Shaping a minibinder against chorismate synthase

Chorismate synthase is the enzyme that makes chorismate, the precursor of the aromatic amino acids. The site on this bacterial target combines an exposed strand edge, a neighbouring helix with many nonpolar side chains, and the surrounding loops.

The target sequence, which may be a single domain: MDQDFLRERSALPLGVQDEKIRQEMLDKISEVAANGDSIGAILECGISGFPAGLGSPMFDGLENRISSAIFAIPAVKGIEFGLGFDFCKMTGSEANDEMYYDENGVVKTYTNHNGGILGGISNGMPIIFTTIIKPTPSIAKPQRTVNLKKEKDDILEIKGRHDSCIAVRALPVVENMTAIALVDSLYE

The starting binder, 64 residues long: SEKLVLYEQSPNGSYRVVYIDPEENRIRMFLDMDLEKLKEMGLEKLKEQGLKVFKKVFIEDEDY

In silico complex, binder last:
């Protein structure tokens, strides 16, 4: 996905989004919430507009910087780049992003299996990572626990508003942490 | 199948495009970064903004 693709999509008014699909997600979340529970989500993030050649091999590479920033977010329990765990089903010839020179002499790849980062260094293709957001632990259902002050088992029931799916509200946090990690790499 | 649900420009000049797939419980967020504006803000102000957003989502709301 490139900047021209994103800018073409920006011509649509915000009020034109598909309310039926948004409502289907809300309905699924509402079902879980009606049971006093929460649900996790997969959050895939793609970034365009980041130049090639930034990052470092071994230490402080882009995967390290992005992962460190993303794990600062509560409820994040995993991250993968490009095809991630799906690489385990591929041969090298299937997985490799073959290179070519574009019309301006800039190196590009025919595929983006690596998600824009190779050897810790950006290659100019879109950066793609996927993070897993666990369900919020703060739910209305009674939960068994322990009382550290009393050193015995206990039951916890949290009253008040509970977020049935934190991932939707976490989107601006993920954007900001990603921007911090990538901008930080520019000052090295 | 995934559908476009949001398109907006962030205060830092980046564009955010969001798709949701309710069957897979998957959210895809695409960011078209305005690298020049991000460089003008600088790392310190970007961290300040990030902390403010973090607090609004995870501290002030109290339900995660």
């Amino acid at each position: 996905m490139d900047q021209d693709f994103l800018r073409e999509r920006s011509a649509l008014p915000l009020g034109v989004q598909d309310e039926k699909i948004r409502q289907e997600m809300l309905d699924k979340i509402s079902e879980v919430a009606a049971n006093g529970d929460s649900i996790g989500a997969i959050l895939e993030c793609g970034i365009s507009g980041f130049p090639a050649g930034l990052g470092s091999p071994m230490f402080d590479g882009l995967e390290n910087r992005i992962s460190s920033a993303i794990f600062a977010i509560p409820a994040v329990k995993g991250i993968e780049f490009g095809l991630g765990f799906d690489f385990c089903k591929m041969t090298g010839s299937e997985a490799n992003d073959e290179m070519y020179y574009d019309e301006n002499g800039v190196v590009k790849t025919y595929t983006n299996h690596n998600g824009g980062i190779l050897g810790g260094i950006s290659n100019g293709m879109p950066i793609i990572f996927t993070t897993i957001i666990k369900p919020t632990p703060s739910i209305a259902k009674p939960q068994r626990t322990v009382n550290l002050k009393k050193e015995k088992d206990d039951i916890l029931e949290i009253k008040g508003r509970h977020d049935s799916c934190i991932a939707v509200r976490a989107l601006p946090v993920v954007e900001n942490m990603t921007a911090i990690a990538l901008v930080d790499s520019l000052y090295e | 199948s995934e559908k476009l649900v949001l398109y907006e420009q962030s205060p830092n000049g980046s564009y955010r495009v969001v798709y949701i797939d309710p069957e897979e419980n998957r959210i895809r967020m695409f960011l078209d970064m305005d690298l020049e504006k991000l460089k003008e803000m600088g790392l310190e102000k970007l961290k300040e903004q990030g902390l403010k957003v973090f607090k609004k989502v995870f501290i002030e709301d109290e339900d995660y």

All structures and outcomes here are computed rather than measured, with each effect judged by comparing modelled interfaces. Every step is compared with the parent sequence, meaning the best design so far.

Q: The binder's Tyr7 rests on target Arg9 and Ser10, while its Arg16 and Arg28 form salt bridges with target Glu175 and Glu44. Does Tyr7Lys + Arg16Ala + Arg28Lys hurt binding?

A: No, it is predicted to be essentially neutral, and the parent sequence stays. Both salt bridges disappear, but Lys7 hydrogen-bonds to the target backbone at Ser10 and Leu12, which may compensate.

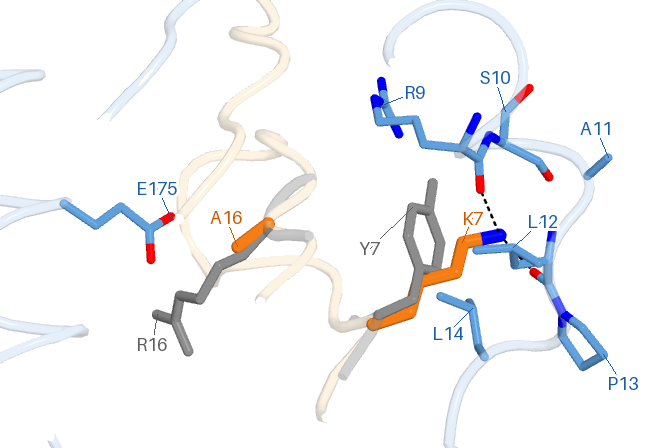
Tyr7Lys + Arg16Ala near target Ser10, Leu12 and Glu175, with old side chains gray, new ones orange and target residues blue. Here and below, any dashes link polar atoms that lie close in one sampled model; the text goes by what most predictions agree on, which may be fewer bonds.

Q: Beside the binder's salt-bridging Arg28, Met29 lies against target Leu171 and Val174, and farther along, Phe58 covers target Ile73, Pro74 and Val173. Does Arg28His + Met29Asn + Phe58Val make the binder stick better?

A: No, predicted binding is far worse. No reliable arrangement of the complex emerges. Losing two large hydrophobic side chains and a positive charge could explain this, though their effects cannot be separated.

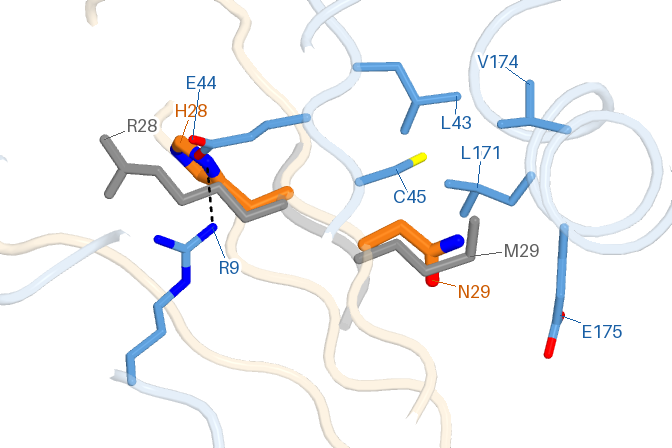
Arg28His + Met29Asn with target Glu44, Leu171 and Val174.

Q: Binder Arg26 touches target Ile42 and pairs with target Glu44. Which way does binding move with Arg26Ile?

A: Upward, in the prediction, and this becomes the parent sequence. Ile26 keeps the Ile42 contact without the salt bridge, and the binder shifts, pairing its Glu8 with target Arg22. Branched isoleucine suits a strand, and releasing the salt bridge may let that strand settle differently.

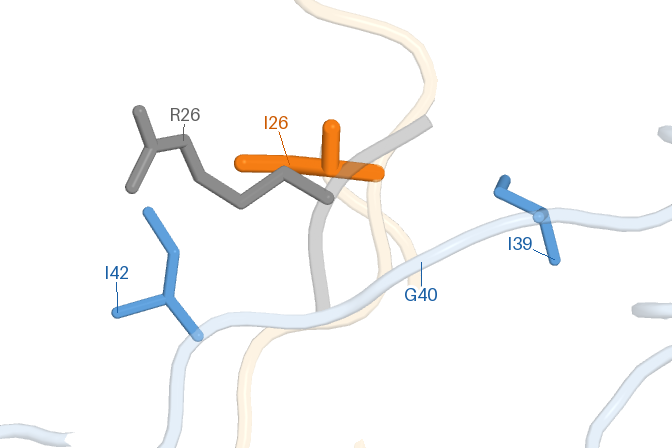
Arg26Ile near target Ile39, Gly40 and Ile42, with the old binder overlaid on the new pose.

Q: Binder Glu2 has no lasting target contact, Tyr19 touches target Met1, and Leu35 meets target Gly49, Phe50 and Leu186. Does Glu2Leu + Tyr19Phe + Leu35Phe favour or disfavour binding?

A: It favours predicted binding, and all three substitutions carry forward. Leu2 remains unengaged, Phe19 meets target Phe5, and Phe35, in the binder's first helix, adds target Pro51, Leu182 and Val183. Fuller coverage of this hydrophobic patch is a plausible reason, but no substitution can take sole credit.

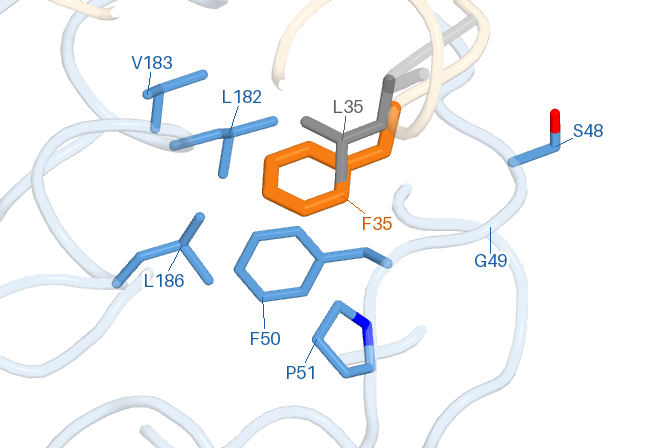
Leu35Phe among target Phe50, Pro51, Leu182, Val183 and Leu186.

Q: Binder Leu4 grazes target Arg9 and Leu12, Asp32 touches target Leu6, and Leu46 sits on target Ala179 and Val183. How does Leu4Phe + Asp32Phe + Leu46Ile look?

A: Poor; modelled binding deteriorates. Phe4 only brushes the target, Phe32 adds target Met1 and Phe5, and Ile46 trades target Val183 for Ile180. These contacts offer no clear cause.

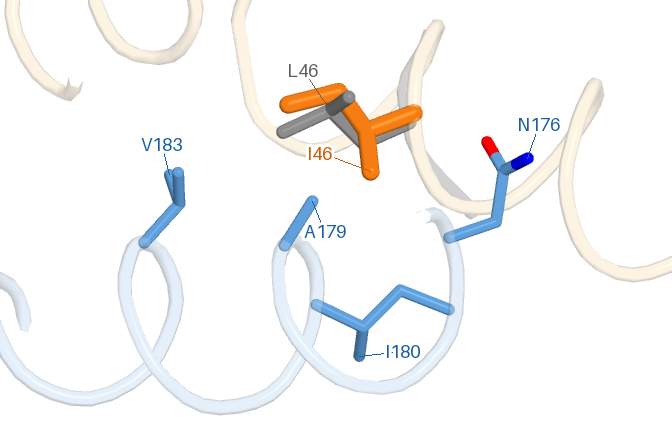
Leu46Ile beside target Ala179, Ile180 and Val183.

Q: Binder Ile26 skims target Ile42, Phe35 fills its hydrophobic patch, and Phe54 touches target Pro74. Does Ile26Val + Phe35Ala + Phe54Met gain or lose affinity?

A: It loses predicted affinity. Val26 settles on target Ala41 and Ile42, and Met54 finds target Ile73, Val173 and Met177. Ala35, however, cannot reach target Pro51, Leu182, Val183 or Leu186, a loss that may outweigh those gains.

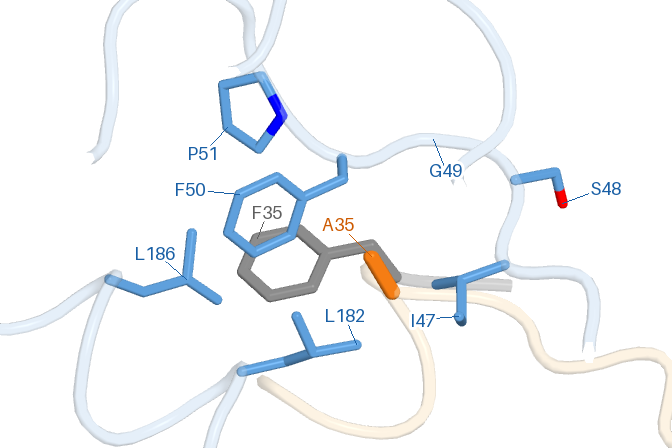
Phe35Ala with target Phe50, Pro51, Leu182 and Leu186.

Q: Binder Met29 now nestles among target Leu43, Ala167, Val168 and Leu171, with Asp32 on target Leu6 and Phe35 in its patch. Does Met29Gln + Asp32Glu + Phe35Leu hurt binding?

A: Yes, predicted binding suffers badly. The binder shifts, moving the backbone bonds of position 29 from target Ile42 and Glu44 to Glu44 and Gly46. Glu32 hardly engages, and Leu35 retains only target Phe50 and Pro51. Polar glutamine in a greasy spot probably contributes, perhaps compounded by losing the ring at 35.

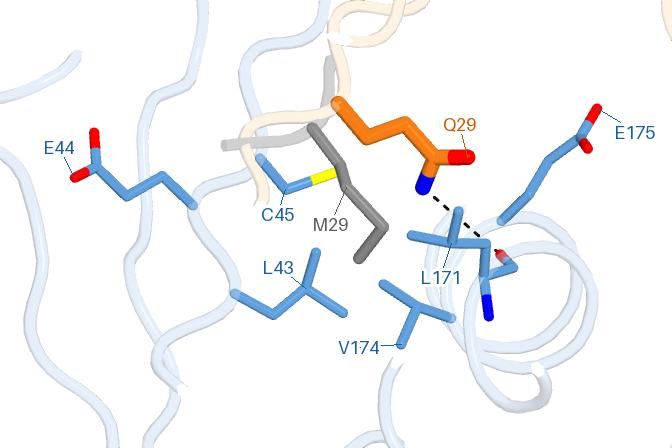
Met29Gln near target Leu43, Glu44 and Leu171, with the old binder overlaid on the new pose.

Q: Binder Phe30 touches target Met1 and Glu44, Phe35 reaches target Val183 and Leu186, and Phe54 rests on target Pro74. Does Phe30Lys + Phe35Tyr + Phe54Gln tighten the hold?

A: No, computed binding is much worse. Lys30 gains a salt bridge to target Glu44, but the binder moves, Tyr35 loses Val183 and Leu186 while picking up target Leu54, and Gln54 disengages. One new charge pair seemingly cannot repay the disturbed nonpolar packing.

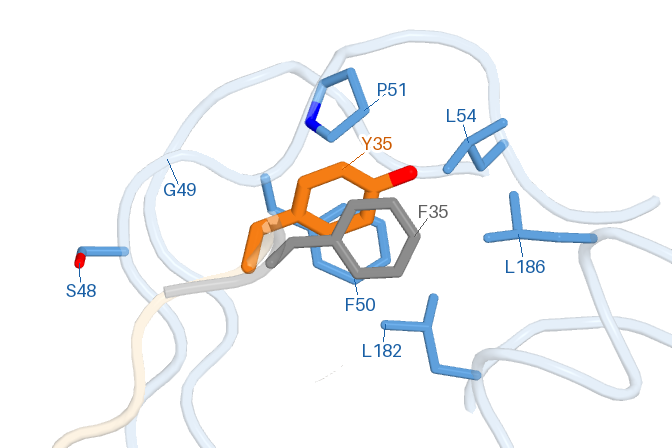
Phe35Tyr among target Phe50, Pro51, Leu54 and Leu182.

Q: Leu4, on the binder's first strand, lies just within reach of target Arg9 and Leu12. Where does Leu4Phe alone take binding?

A: Downward, according to the prediction. The ring finds target Leu14, so the contacts do not explain the decline. This substitution may also have contributed to the earlier loss with Asp32Phe + Leu46Ile.

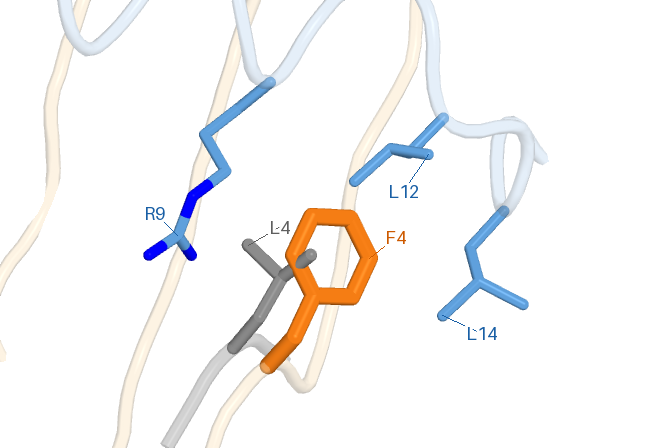
Leu4Phe near target Arg9, Leu12 and Leu14.

Q: Binder Tyr15 has no regular target partner. In the binder's tail, Asp63 forms a salt bridge with target Arg169, and Tyr64 spans target Pro74, Ala75, Thr136, Pro137 and Ile166. Is Tyr15Glu + Asp63Leu + Tyr64Val favourable?

A: It strongly disfavours predicted binding. The binder repositions, Glu15 stays unengaged, Leu63 touches Arg169 without a complementary charge, and Val64 keeps only Pro74. A loosened tail is a likely explanation.

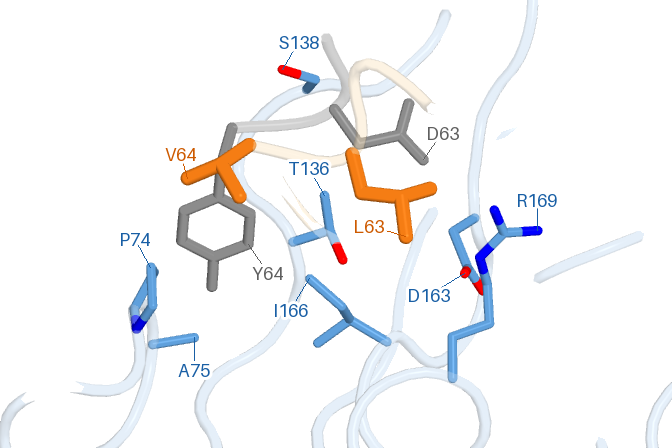
Asp63Leu + Tyr64Val with target Pro74, Asp163, Ile166 and Arg169.

Q: Binder Leu43 contacts target Ile180, Val183, Asp184 and Tyr187, Gln49 hydrogen-bonds to target Asn176, and Asp63 pairs with target Arg169. How does Leu43Trp + Gln49Asp + Asp63His look?

A: Unpromising, with weaker predicted binding. Trp43 loses target Ile180 and Tyr187, the shorter Asp49 loses its hydrogen bond, and His63 exchanges the salt bridge for a bond to the backbone of target Arg161. Any of these could be responsible.

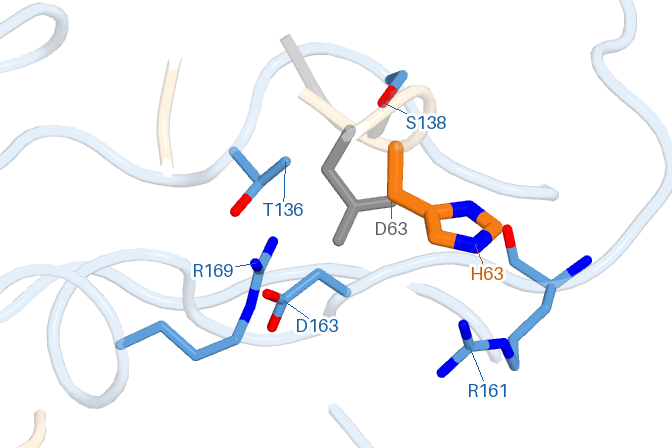
Asp63His near target Ser138, Arg161 and Arg169.

Q: Binder Val18 lightly touches target Val168 and Leu171, Phe35 occupies its patch, and Phe58 lies on target Ile73, Pro74, Ala170 and Val173. Does Val18Trp + Phe35Val + Phe58Asp gain or lose affinity?

A: It loses a great deal of predicted affinity, and the binder cannot be placed with confidence. Crowding at 18, lost packing at 35 and a charge facing nonpolar surface at 58 are all possible causes.

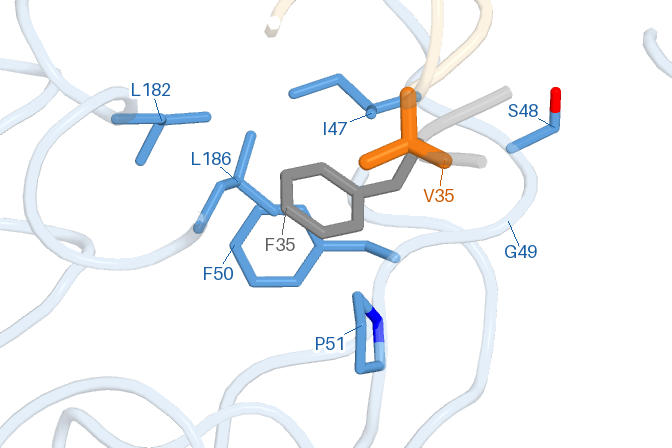
Phe35Val with target Phe50, Pro51, Leu182 and Leu186.

Q: Binder Leu31 tucks against target Leu43, Cys45, Leu171 and Val174, with backbone bonds to target Glu44 and Gly46. Does Leu31Phe hurt binding?

A: Yes, modelled binding suffers severely. Phe31 lies against target Ile47 and Glu175, and its backbone bonds slip along to target Gly46 and Ser48. The rigid ring appears too bulky for leucine's place.

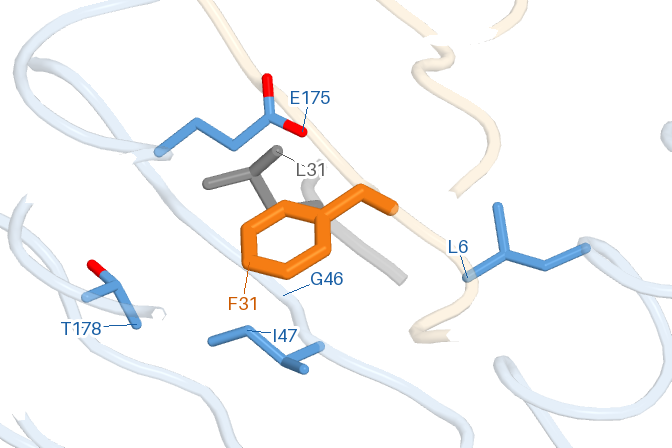
Leu31Phe near target Gly46, Ile47 and Glu175, with the old binder overlaid on the new pose.

Q: With that same binder leucine wedged between the target's strand and helix, does Leu31Met stick better?

A: No, predicted binding stays roughly where it was, and leucine is retained. Met31 preserves the backbone bonds and most of the packing, suggesting that a flexible chain fits where a ring does not.

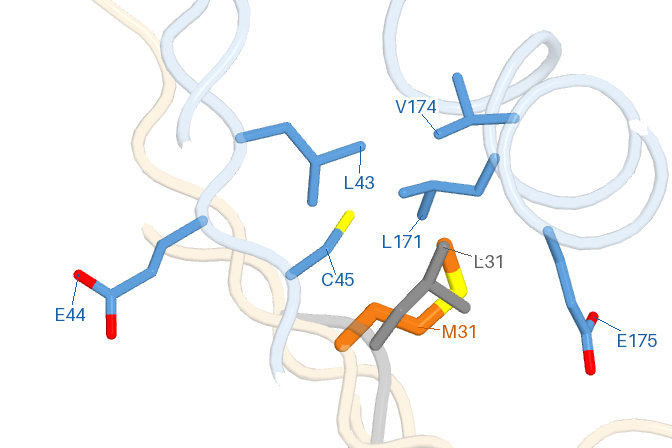
Leu31Met among target Leu43, Cys45, Val174 and Glu175.

Q: Binder Lys3, on the first strand, makes no persistent contact with the target. Which way does Lys3Arg move binding?

A: Probably nowhere; the prediction stays flat and the parent sequence stands. Arg3 is equally unengaged and carries the same charge, which likely explains the indifference.

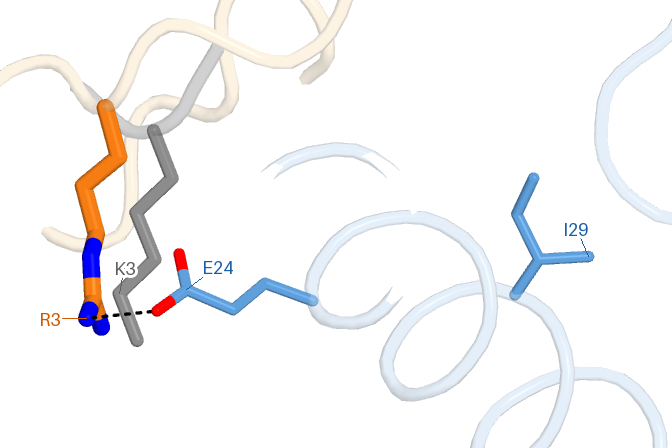
Lys3Arg with target Glu24 and Ile29.

The best design overall carries Glu2Leu + Tyr19Phe + Arg26Ile + Leu35Phe. Its interface is confidently modelled, and it is predicted to bind far better than the starting binder.

Its sequence: SLKLVLYEQSPNGSYRVVFIDPEENIIRMFLDMDFEKLKEMGLEKLKEQGLKVFKKVFIEDEDY

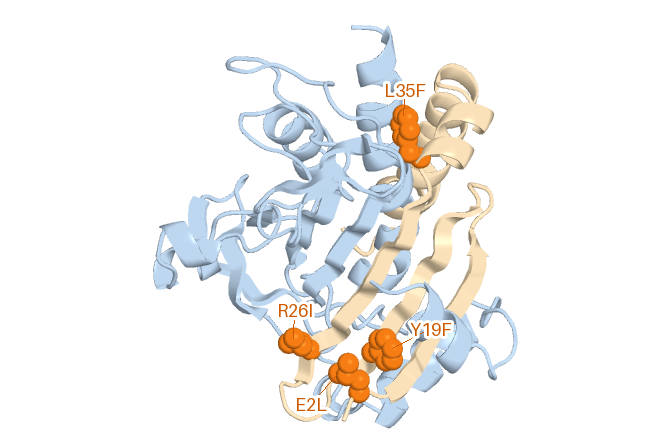
The final complex, with the target pale blue, the binder pale orange and side chains that differ from the start as orange spheres.

For this target, the predictions favour a binder whose third strand pairs, through positions 27, 29, 31 and 33, with the target backbone from Gly40 to Ser48. Those binder positions present nonpolar side chains: isoleucine at 27, methionine at 29 and 33, and leucine or methionine at 31. Next door, isoleucine is preferred to arginine at 26.

Beyond the strand, the favoured binder places Phe35 between target Pro51 and Leu186, Leu43 and Leu46 along the target helix, and Phe54, Phe58 and Tyr64 around target Pro74. Its polar contacts include Gln49 with target Asn176 and Asp63 with target Arg169. Support for these choices comes from combined substitutions, so their individual weights are uncertain.

The predictions argue directly against phenylalanine at binder positions 4 and 31. More tentatively, they discourage polar residues at 29, small side chains at 35, small or charged ones at 58, and stripping the tail of its Asp63 charge and Tyr64 ring.